# Tuning a nanobody against a strand of a SirA-like protein

The site on this SirA-like protein from Euryarchaeota posed a mixed chemical problem. A β-strand offered backbone groups for hydrogen bonding, but its side chains ranged from valines and a tryptophan to acidic residues, with a serine-bearing helix alongside. A binder had to cover the greasy parts while providing for the polar groups next to them. All structures and binding effects described here were inferred by computation, and none was observed in an experiment.

Target sequence: MNDFTELTCTNLMIKLKILLKKLAPGETLSFFATREQVDNTCAPFSSNGYQVVWDQEAENRYLVRIGK

Starting nanobody (VHH): EVQLVESGGGLVQPGRSLTLSCAASGFTIEYKLMGWYRQAPGKQRELVAAILDSRTDYADSVKGRFTISRDNAKNSIYLQMNSLRPEDTALYYCAKELQVAANGRPTYKVDYWGQGTQVTVSS

Backbone model:
Amino acid sequence: MNDFTELTCTNLMIKLKILLKKLAPGETLSFFATREQVDNTCAPFSSNGYQVVWDQEAENRYLVRIGK
Amino acid sequence: EVQLVESGGGLVQPGRSLTLSCAASGFTIEYKLMGWYRQAPGKQRELVAAILDSRTDYADSVKGRFTISRDNAKNSIYLQMNSLRPEDTALYYCAKELQVAANGRPTYKVDYWGQGTQVTVSS
Repeated sequence: MNDFTELTCTNLMIKLKILLKKLAPGETLSFFATREQVDNTCAPFSSNGYQVVWDQEAENRYLVRIGK
Repeated sequence: EVQLVESGGGLVQPGRSLTLSCAASGFTIEYKLMGWYRQAPGKQRELVAAILDSRTDYADSVKGRFTISRDNAKNSIYLQMNSLRPEDTALYYCAKELQVAANGRPTYKVDYWGQGTQVTVSS
């Protein structure tokens, strides 16, 4: 399980662009993120043909799954 | 293994009260969006009440009569149903939901359903 909570939103954006391009249909990328990362970086990928799902696991800790 | 186990249903007269309980296992309900749904015979399952942290939401048909609550220590949610009417007769389900964004739009999907508990309101 990847943990991206220590990345800046900019570095997370770059990493997600790379990783998500490699996804096959039906595959998902899973990782932990902060609330700021979900709101500002992860969820906006939903405007680019992705489904973004998140579930809070603890204070400021979200399990995020992104797929096509 | 995730499980949601409802209890507290039964046969009651109109105007009476019931309390439904839903015990969760395999995850902690703290921080989760939880809800009660119901399905009457021949109808689609509909949202009755939802709770996320301190925020609650209710179907218009039950506002003022039903109250959803959560007890994180018991890992359970409850539905207090007052002033029951025959039209409240249904199979009541506990649900755990996920937050989803697609096509730039946030929404919710049910992740896990309970098995249901029957509530029958009849004279």

Residue numbers run sequentially along each chain and do not follow an antibody scheme.

At the start, the binder's CDR3 lay along the target strand from Gln51 to Asp55 and reached target Ser46 in the helix, while CDR1 met the stretch from Asp55 to Glu59. A script chose the mutations. Each step was made on, and compared with, the best design so far, called the parent.

## Step 1: N103F

Binder Asn103, in CDR3, made a backbone-to-backbone hydrogen bond with target Ser46. With phenylalanine there, the design scored below the parent and was dropped.

Phe103 found no lasting partner. Binder Gly104 also lost its bond to the Ser46 backbone, and binder Tyr31 lost touch with target Glu59. Asparagine often suits turns, so it may have supported the shape that presented this backbone to the helix.

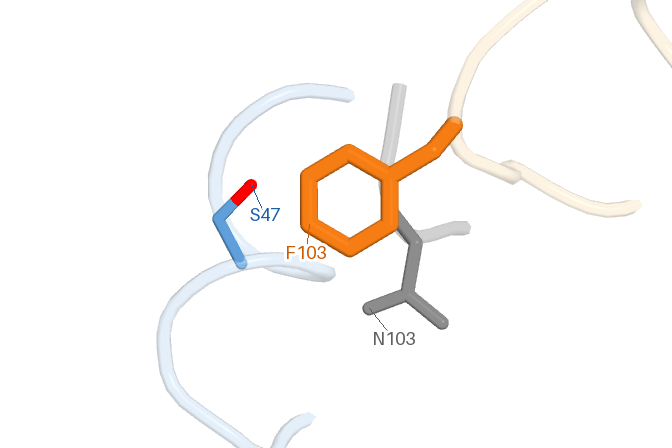
N103F near target Ser47, with the old binder overlaid on the new pose, the old side chain in gray, the new one in orange and the target residue in blue. Throughout, dashed lines are the polar contacts of just the one model drawn; a bond that most other predictions lack is treated as absent in the text.

## Step 2: L98Y

Binder Leu98 rested against target Val53 and Asp55. Tyrosine made the modelled interaction far weaker, so leucine stayed.

Tyr98 kept the Val53 contact but no longer sat against Asp55. A long, rigid aromatic side chain probably fitted this spot less well than a compact aliphatic one.

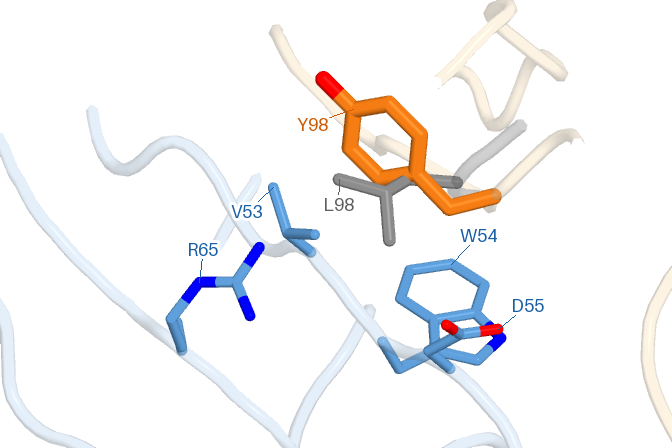
L98Y with target Val53, Trp54, Asp55 and Arg65.

## Step 3: A101W

Binder Ala101 paired its backbone with that of target Val52 and touched target Trp54. The tryptophan variant scored below the parent and was discarded.

Trp101 made the same contacts, which left the loss unexplained. Its bulky indole gained no new partner and may have been awkward to accommodate.

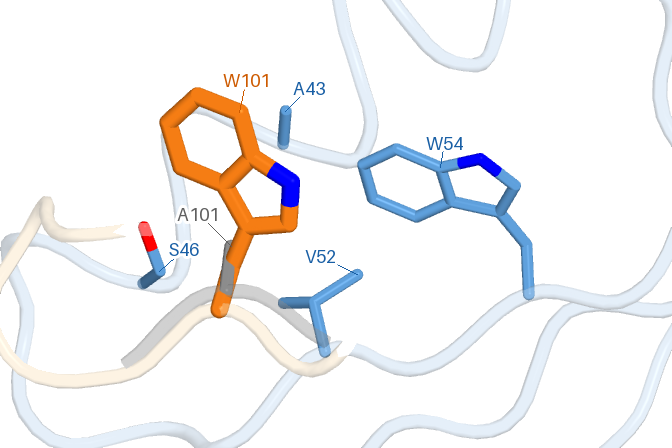
A101W with target Ala43, Ser46, Val52 and Trp54.

## Step 4: V100I

Binder Val100 lay against target Gln51 and Val53, and isoleucine lengthened it by one carbon. The modelled interaction got weaker, and valine was retained.

Ile100 touched the same residues. The contacts gave no explanation, although valine may already have filled the available space.

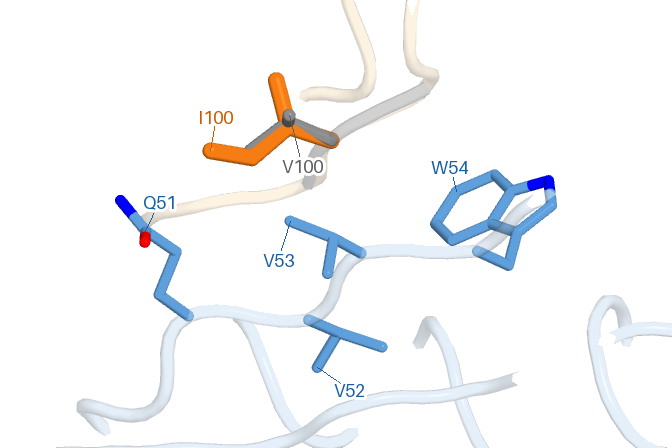
V100I beside the target strand from Gln51 to Trp54.

## Step 5: G104E

Binder Gly104 hydrogen-bonded to target Ser46 through its backbone. Glutamate scored below the parent and was not kept.

Glu104 had no stable contact, and binder Asn103 also let go of Ser46. Binder Tyr31 and Val100 lost target Glu59 and Gln51, respectively. A new salt bridge from binder Asp111 to target Arg65 and a contact from binder Ala101 to target Ala43 did not compensate. Glycine permits backbone angles that other residues resist, and this turn plausibly depended on them.

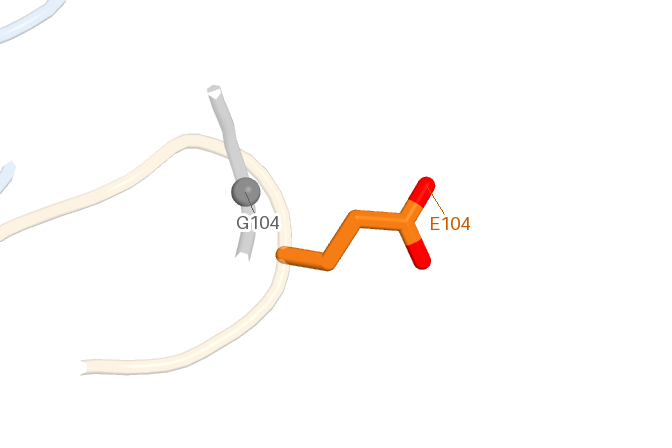
G104E with the old binder overlaid on the new pose and no target residue near enough to draw.

## Step 6: Q99H

Binder Gln99 lay against target Trp54, and their backbones shared a hydrogen bond. Histidine scored above the parent, and this design became the new parent.

His99 kept both interactions and added no partner. One possible explanation is that a flat imidazole met the indole more favorably than a flexible amide did.

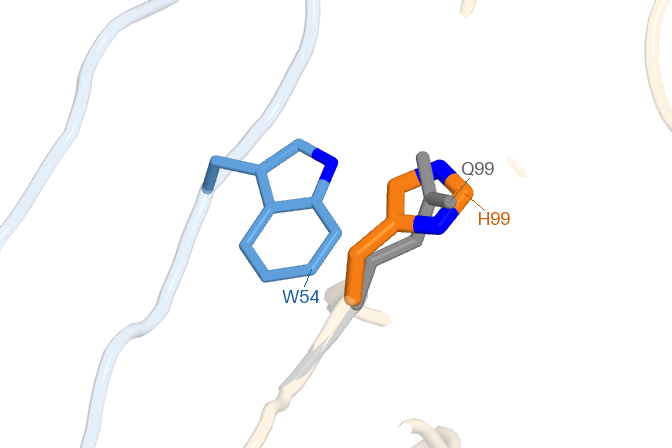
Q99H beside target Trp54.

## Step 7: P106Y

Binder Pro106, farther along CDR3, had no persistent contact with the target. With tyrosine, the modelled interaction got stronger, and the mutation was carried forward.

Tyr106 reached target Ala43 and Trp54, and binder Lys109 came against target Val53, although binder Gly104 gave up part of its hydrogen bonding to target Ser46. The ring probably helped by covering nonpolar surface between helix and strand. Removing proline may also have relaxed the loop.

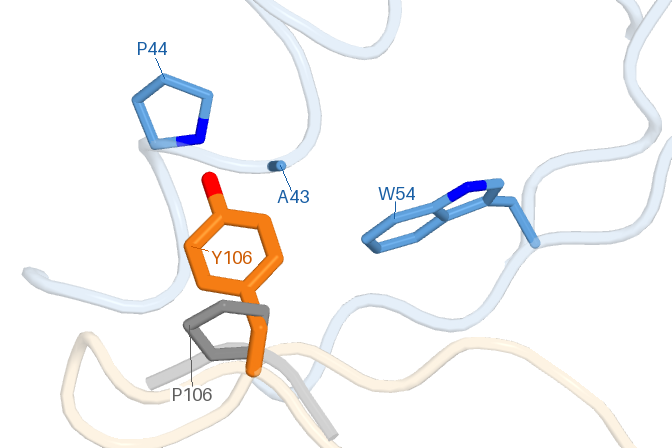
P106Y with target Ala43, Pro44 and Trp54.

## Step 8: A101M

Binder Ala101 still touched target Trp54 and bonded to the backbone of target Val52. Methionine scored level with the parent and was not adopted at this step.

Met101 added a contact with target Ser46, and binder Gly104 regained its lost bond there. However, binder Tyr106 left target Ala43, and binder Lys109 left target Val53. These gains and losses may have cancelled.

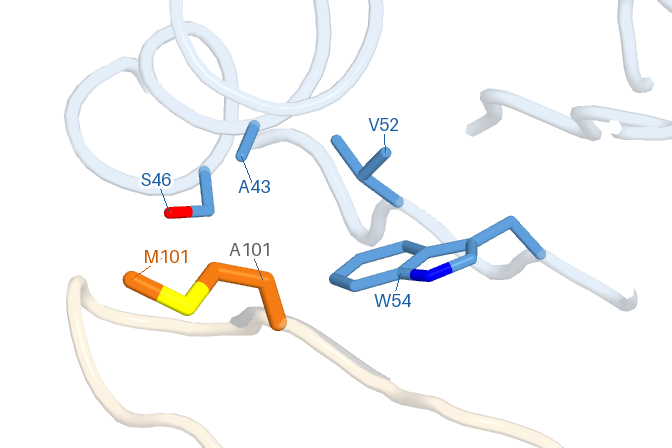
A101M with target Ala43, Ser46, Val52 and Trp54.

## Step 9: A102Y

Binder Ala102 only grazed target Ser46, Tyr50 and Gln51. Tyrosine left the modelled interaction essentially unchanged, so the parent stood.

Tyr102 settled against Tyr50 and Gln51, and binder Gly104 recovered its bond to Ser46, while binder Lys109 lost target Val53. Covering this extra surface apparently brought little net benefit.

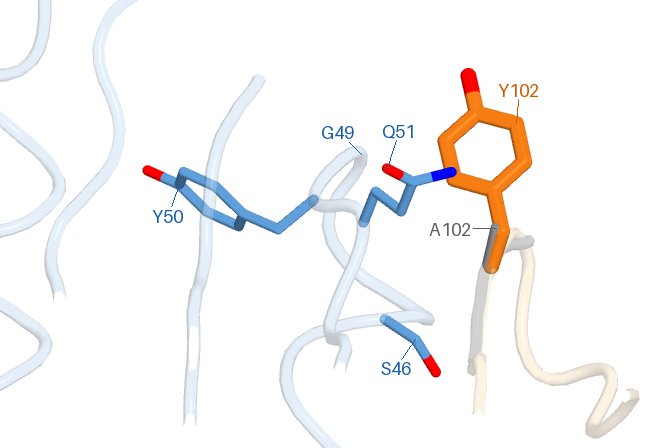
A102Y with target Ser46, Gly49, Tyr50 and Gln51.

## Step 10: H99I

Binder His99 contacted target Trp54 and bonded to its backbone. The isoleucine variant scored far below the parent and was rejected.

Ile99 preserved both interactions, and only the contact from binder Lys109 to target Val53 disappeared. That contact had also vanished in neutral steps, so a likelier cause was a poor match between the branched side chain and the indole. Hydrophobicity alone did not seem sufficient.

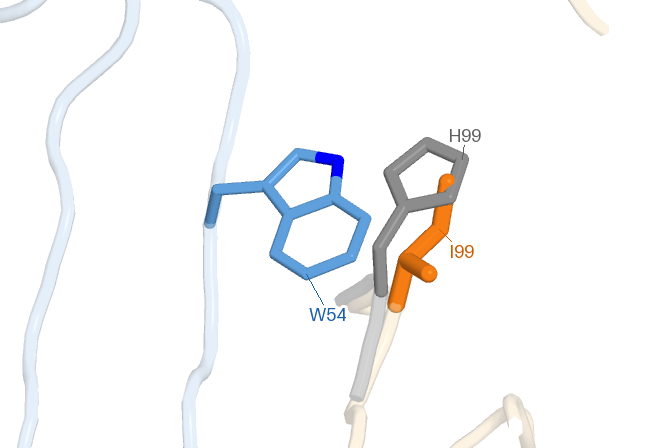
H99I beside target Trp54.

## Step 11: N103I and Y106F

Binder Asn103 bonded to the backbone of target Ser46, while binder Tyr106 covered target Ala43 and Trp54. Mutating both made the modelled interaction much weaker, and neither change was kept.

Ile103 lost the bond and merely brushed target Ser47, and Phe106 held only Trp54. Binder Tyr31 and Lys109 lost target Glu59 and Val53, respectively. The disruption at position 103 echoed step 1, but its cost could not be separated from that of removing the tyrosine hydroxyl.

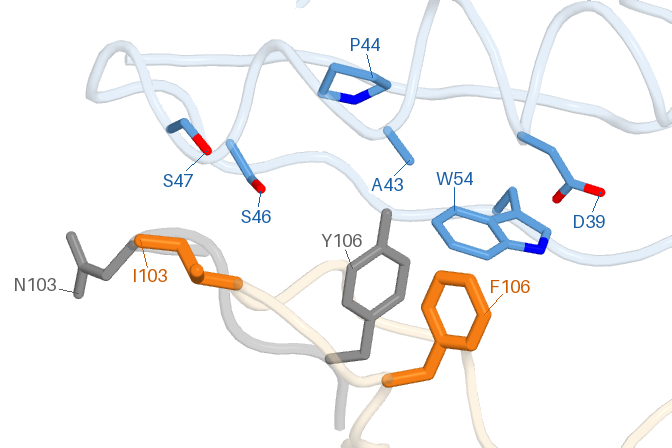
N103I and Y106F with target Asp39, Ala43, Pro44, Ser46, Ser47 and Trp54.

## Step 12: A101M and A102Y

Binder Ala101 engaged target Val52 and Trp54, while binder Ala102 lightly touched target Ser46, Tyr50 and Gln51. The double mutant scored about even with the parent, which remained in place.

Met101 added Ser46, and Tyr102 leaned on Tyr50 and Gln51. Binder Gly104 exchanged its bond to the Ser46 backbone for another to the same residue, while binder Tyr106 and Lys109 lost target Ala43 and Val53, respectively. These individually neutral mutations showed no sign of helping each other.

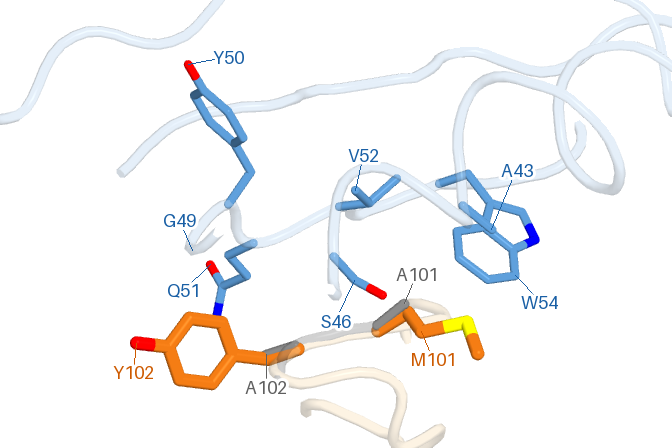
A101M and A102Y with target residues including Ser46, Tyr50, Gln51 and Trp54.

## Step 13: E97L and A101M

Binder Glu97, in CDR3, made only glancing contact with target Asp55, and binder Ala101 sat against target Val52 and Trp54. With both mutated, the modelled interaction got stronger, and the pair entered the parent.

Leu97 still hardly met Asp55, but binder Lys32 gained a salt bridge to it. The other contact changes repeated step 8, including Met101 reaching target Ser46. Because A101M alone had been neutral on the same parent, the gain pointed to E97L, by itself or in concert with methionine. Removing a negative charge probably eased repulsion with Asp55 and freed Lys32 to pair with it.

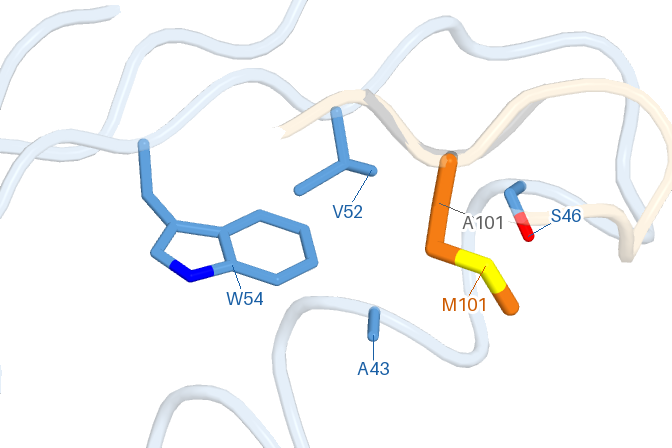
A101M with target Ala43, Ser46, Val52 and Trp54.

## Step 14: H99Q

This mutation returned binder His99, which lay against target Trp54, to the original glutamine. It scored far below the parent, so histidine stayed.

Gln99 kept the Trp54 contact and backbone bond, while binder Tyr31 lost target Glu59. Together with steps 6 and 10, this suggested that the small ring mattered even when the position's partners stayed the same.

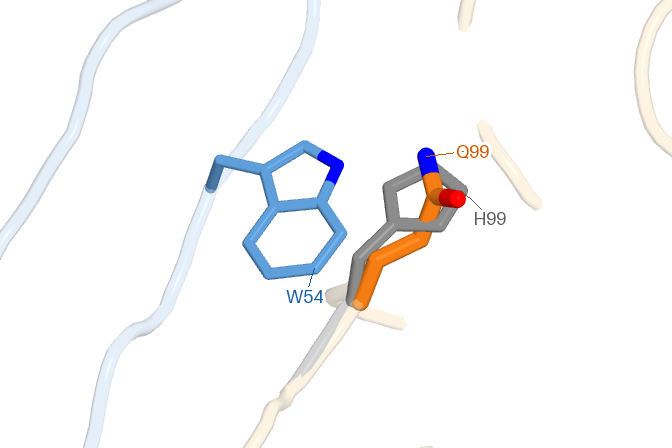
H99Q beside target Trp54.

## Step 15: L98F and M101Q

Binder Leu98 touched target Val53 and Asp55. Binder Met101 touched target Ser46 and Trp54 and bonded to the Val52 backbone. The modelled interaction became far weaker with the two mutations, and both were discarded.

Phe98 lost Asp55, whereas Gln101 kept methionine's partners and added target Ala43. The resemblance to L98Y made the ring at position 98 a suspect, but neither mutation was tested alone.

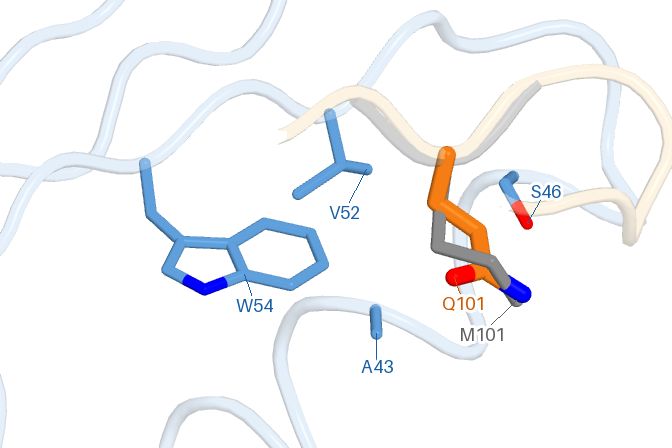
M101Q with target Ala43, Ser46, Val52 and Trp54.

## Step 16: Y31S and H99W

Binder Tyr31, in CDR1, lay across target Gln56, Ala58 and Glu59, and binder His99 engaged target Trp54. This pair of mutations scored far below the parent and was dropped.

The complex could not be modelled reliably, so no new contacts could be assigned. Serine may have removed useful surface, or tryptophan may have crowded Trp54, but the two effects could not be told apart.

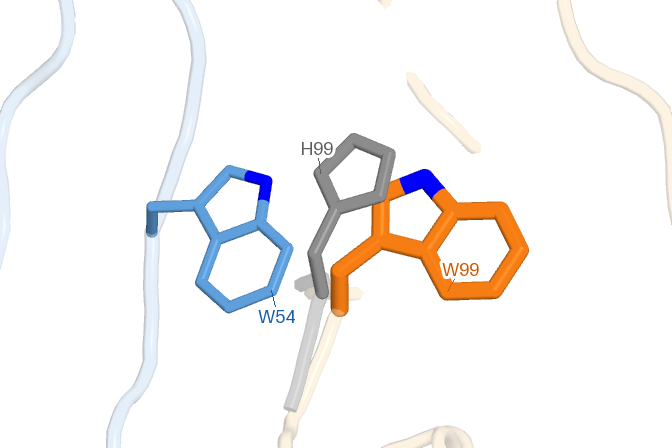
H99W beside target Trp54.

## The final design

The best design came from step 13 and carried E97L, Q99H, A101M and P106Y. It scored far above the starting nanobody, and its interface was predicted with confidence.

Final sequence: EVQLVESGGGLVQPGRSLTLSCAASGFTIEYKLMGWYRQAPGKQRELVAAILDSRTDYADSVKGRFTISRDNAKNSIYLQMNSLRPEDTALYYCAKLLHVMANGRYTYKVDYWGQGTQVTVSS

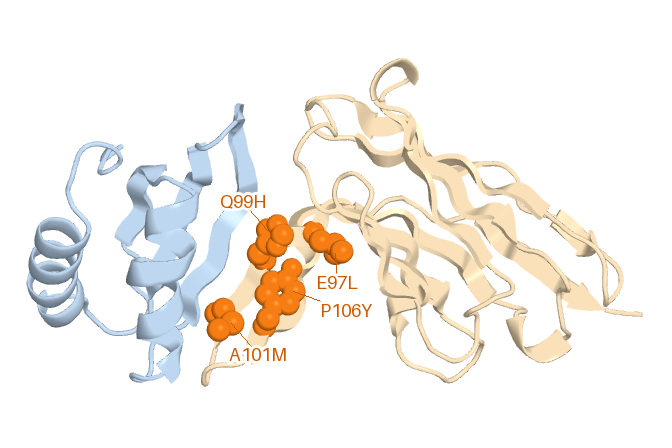
The whole final complex, with the target in pale blue, the binder in pale orange and side chains that differ from the start as orange spheres.

## What this target wants from a binder

The predictions favored a CDR3 that paired its backbone with target Val52 and Trp54 through binder positions 101 and 99. Around Trp54, they preferred histidine at 99 and tyrosine at 106, with either alanine or flexible methionine at 101. Beside target Val53, they preferred the compact aliphatic side chains of binder Leu98 and Val100. Binder Asn103 and Gly104 held the loop's backbone against target Ser46.

At the acidic end of the strand, the favored design placed binder Lys32 and Lys96 against target Asp55, with Lys32 also reaching target Glu57. It had uncharged leucine at binder position 97 and kept binder Tyr31 over target Gln56, Ala58 and Glu59.

The predictions argued against aromatic rings at binder position 98, isoleucine or glutamine at 99, isoleucine at 100, tryptophan at 101, large hydrophobic residues at 103 and glutamate at 104. Extra contact alone, as tyrosine made at 102, brought no predicted gain.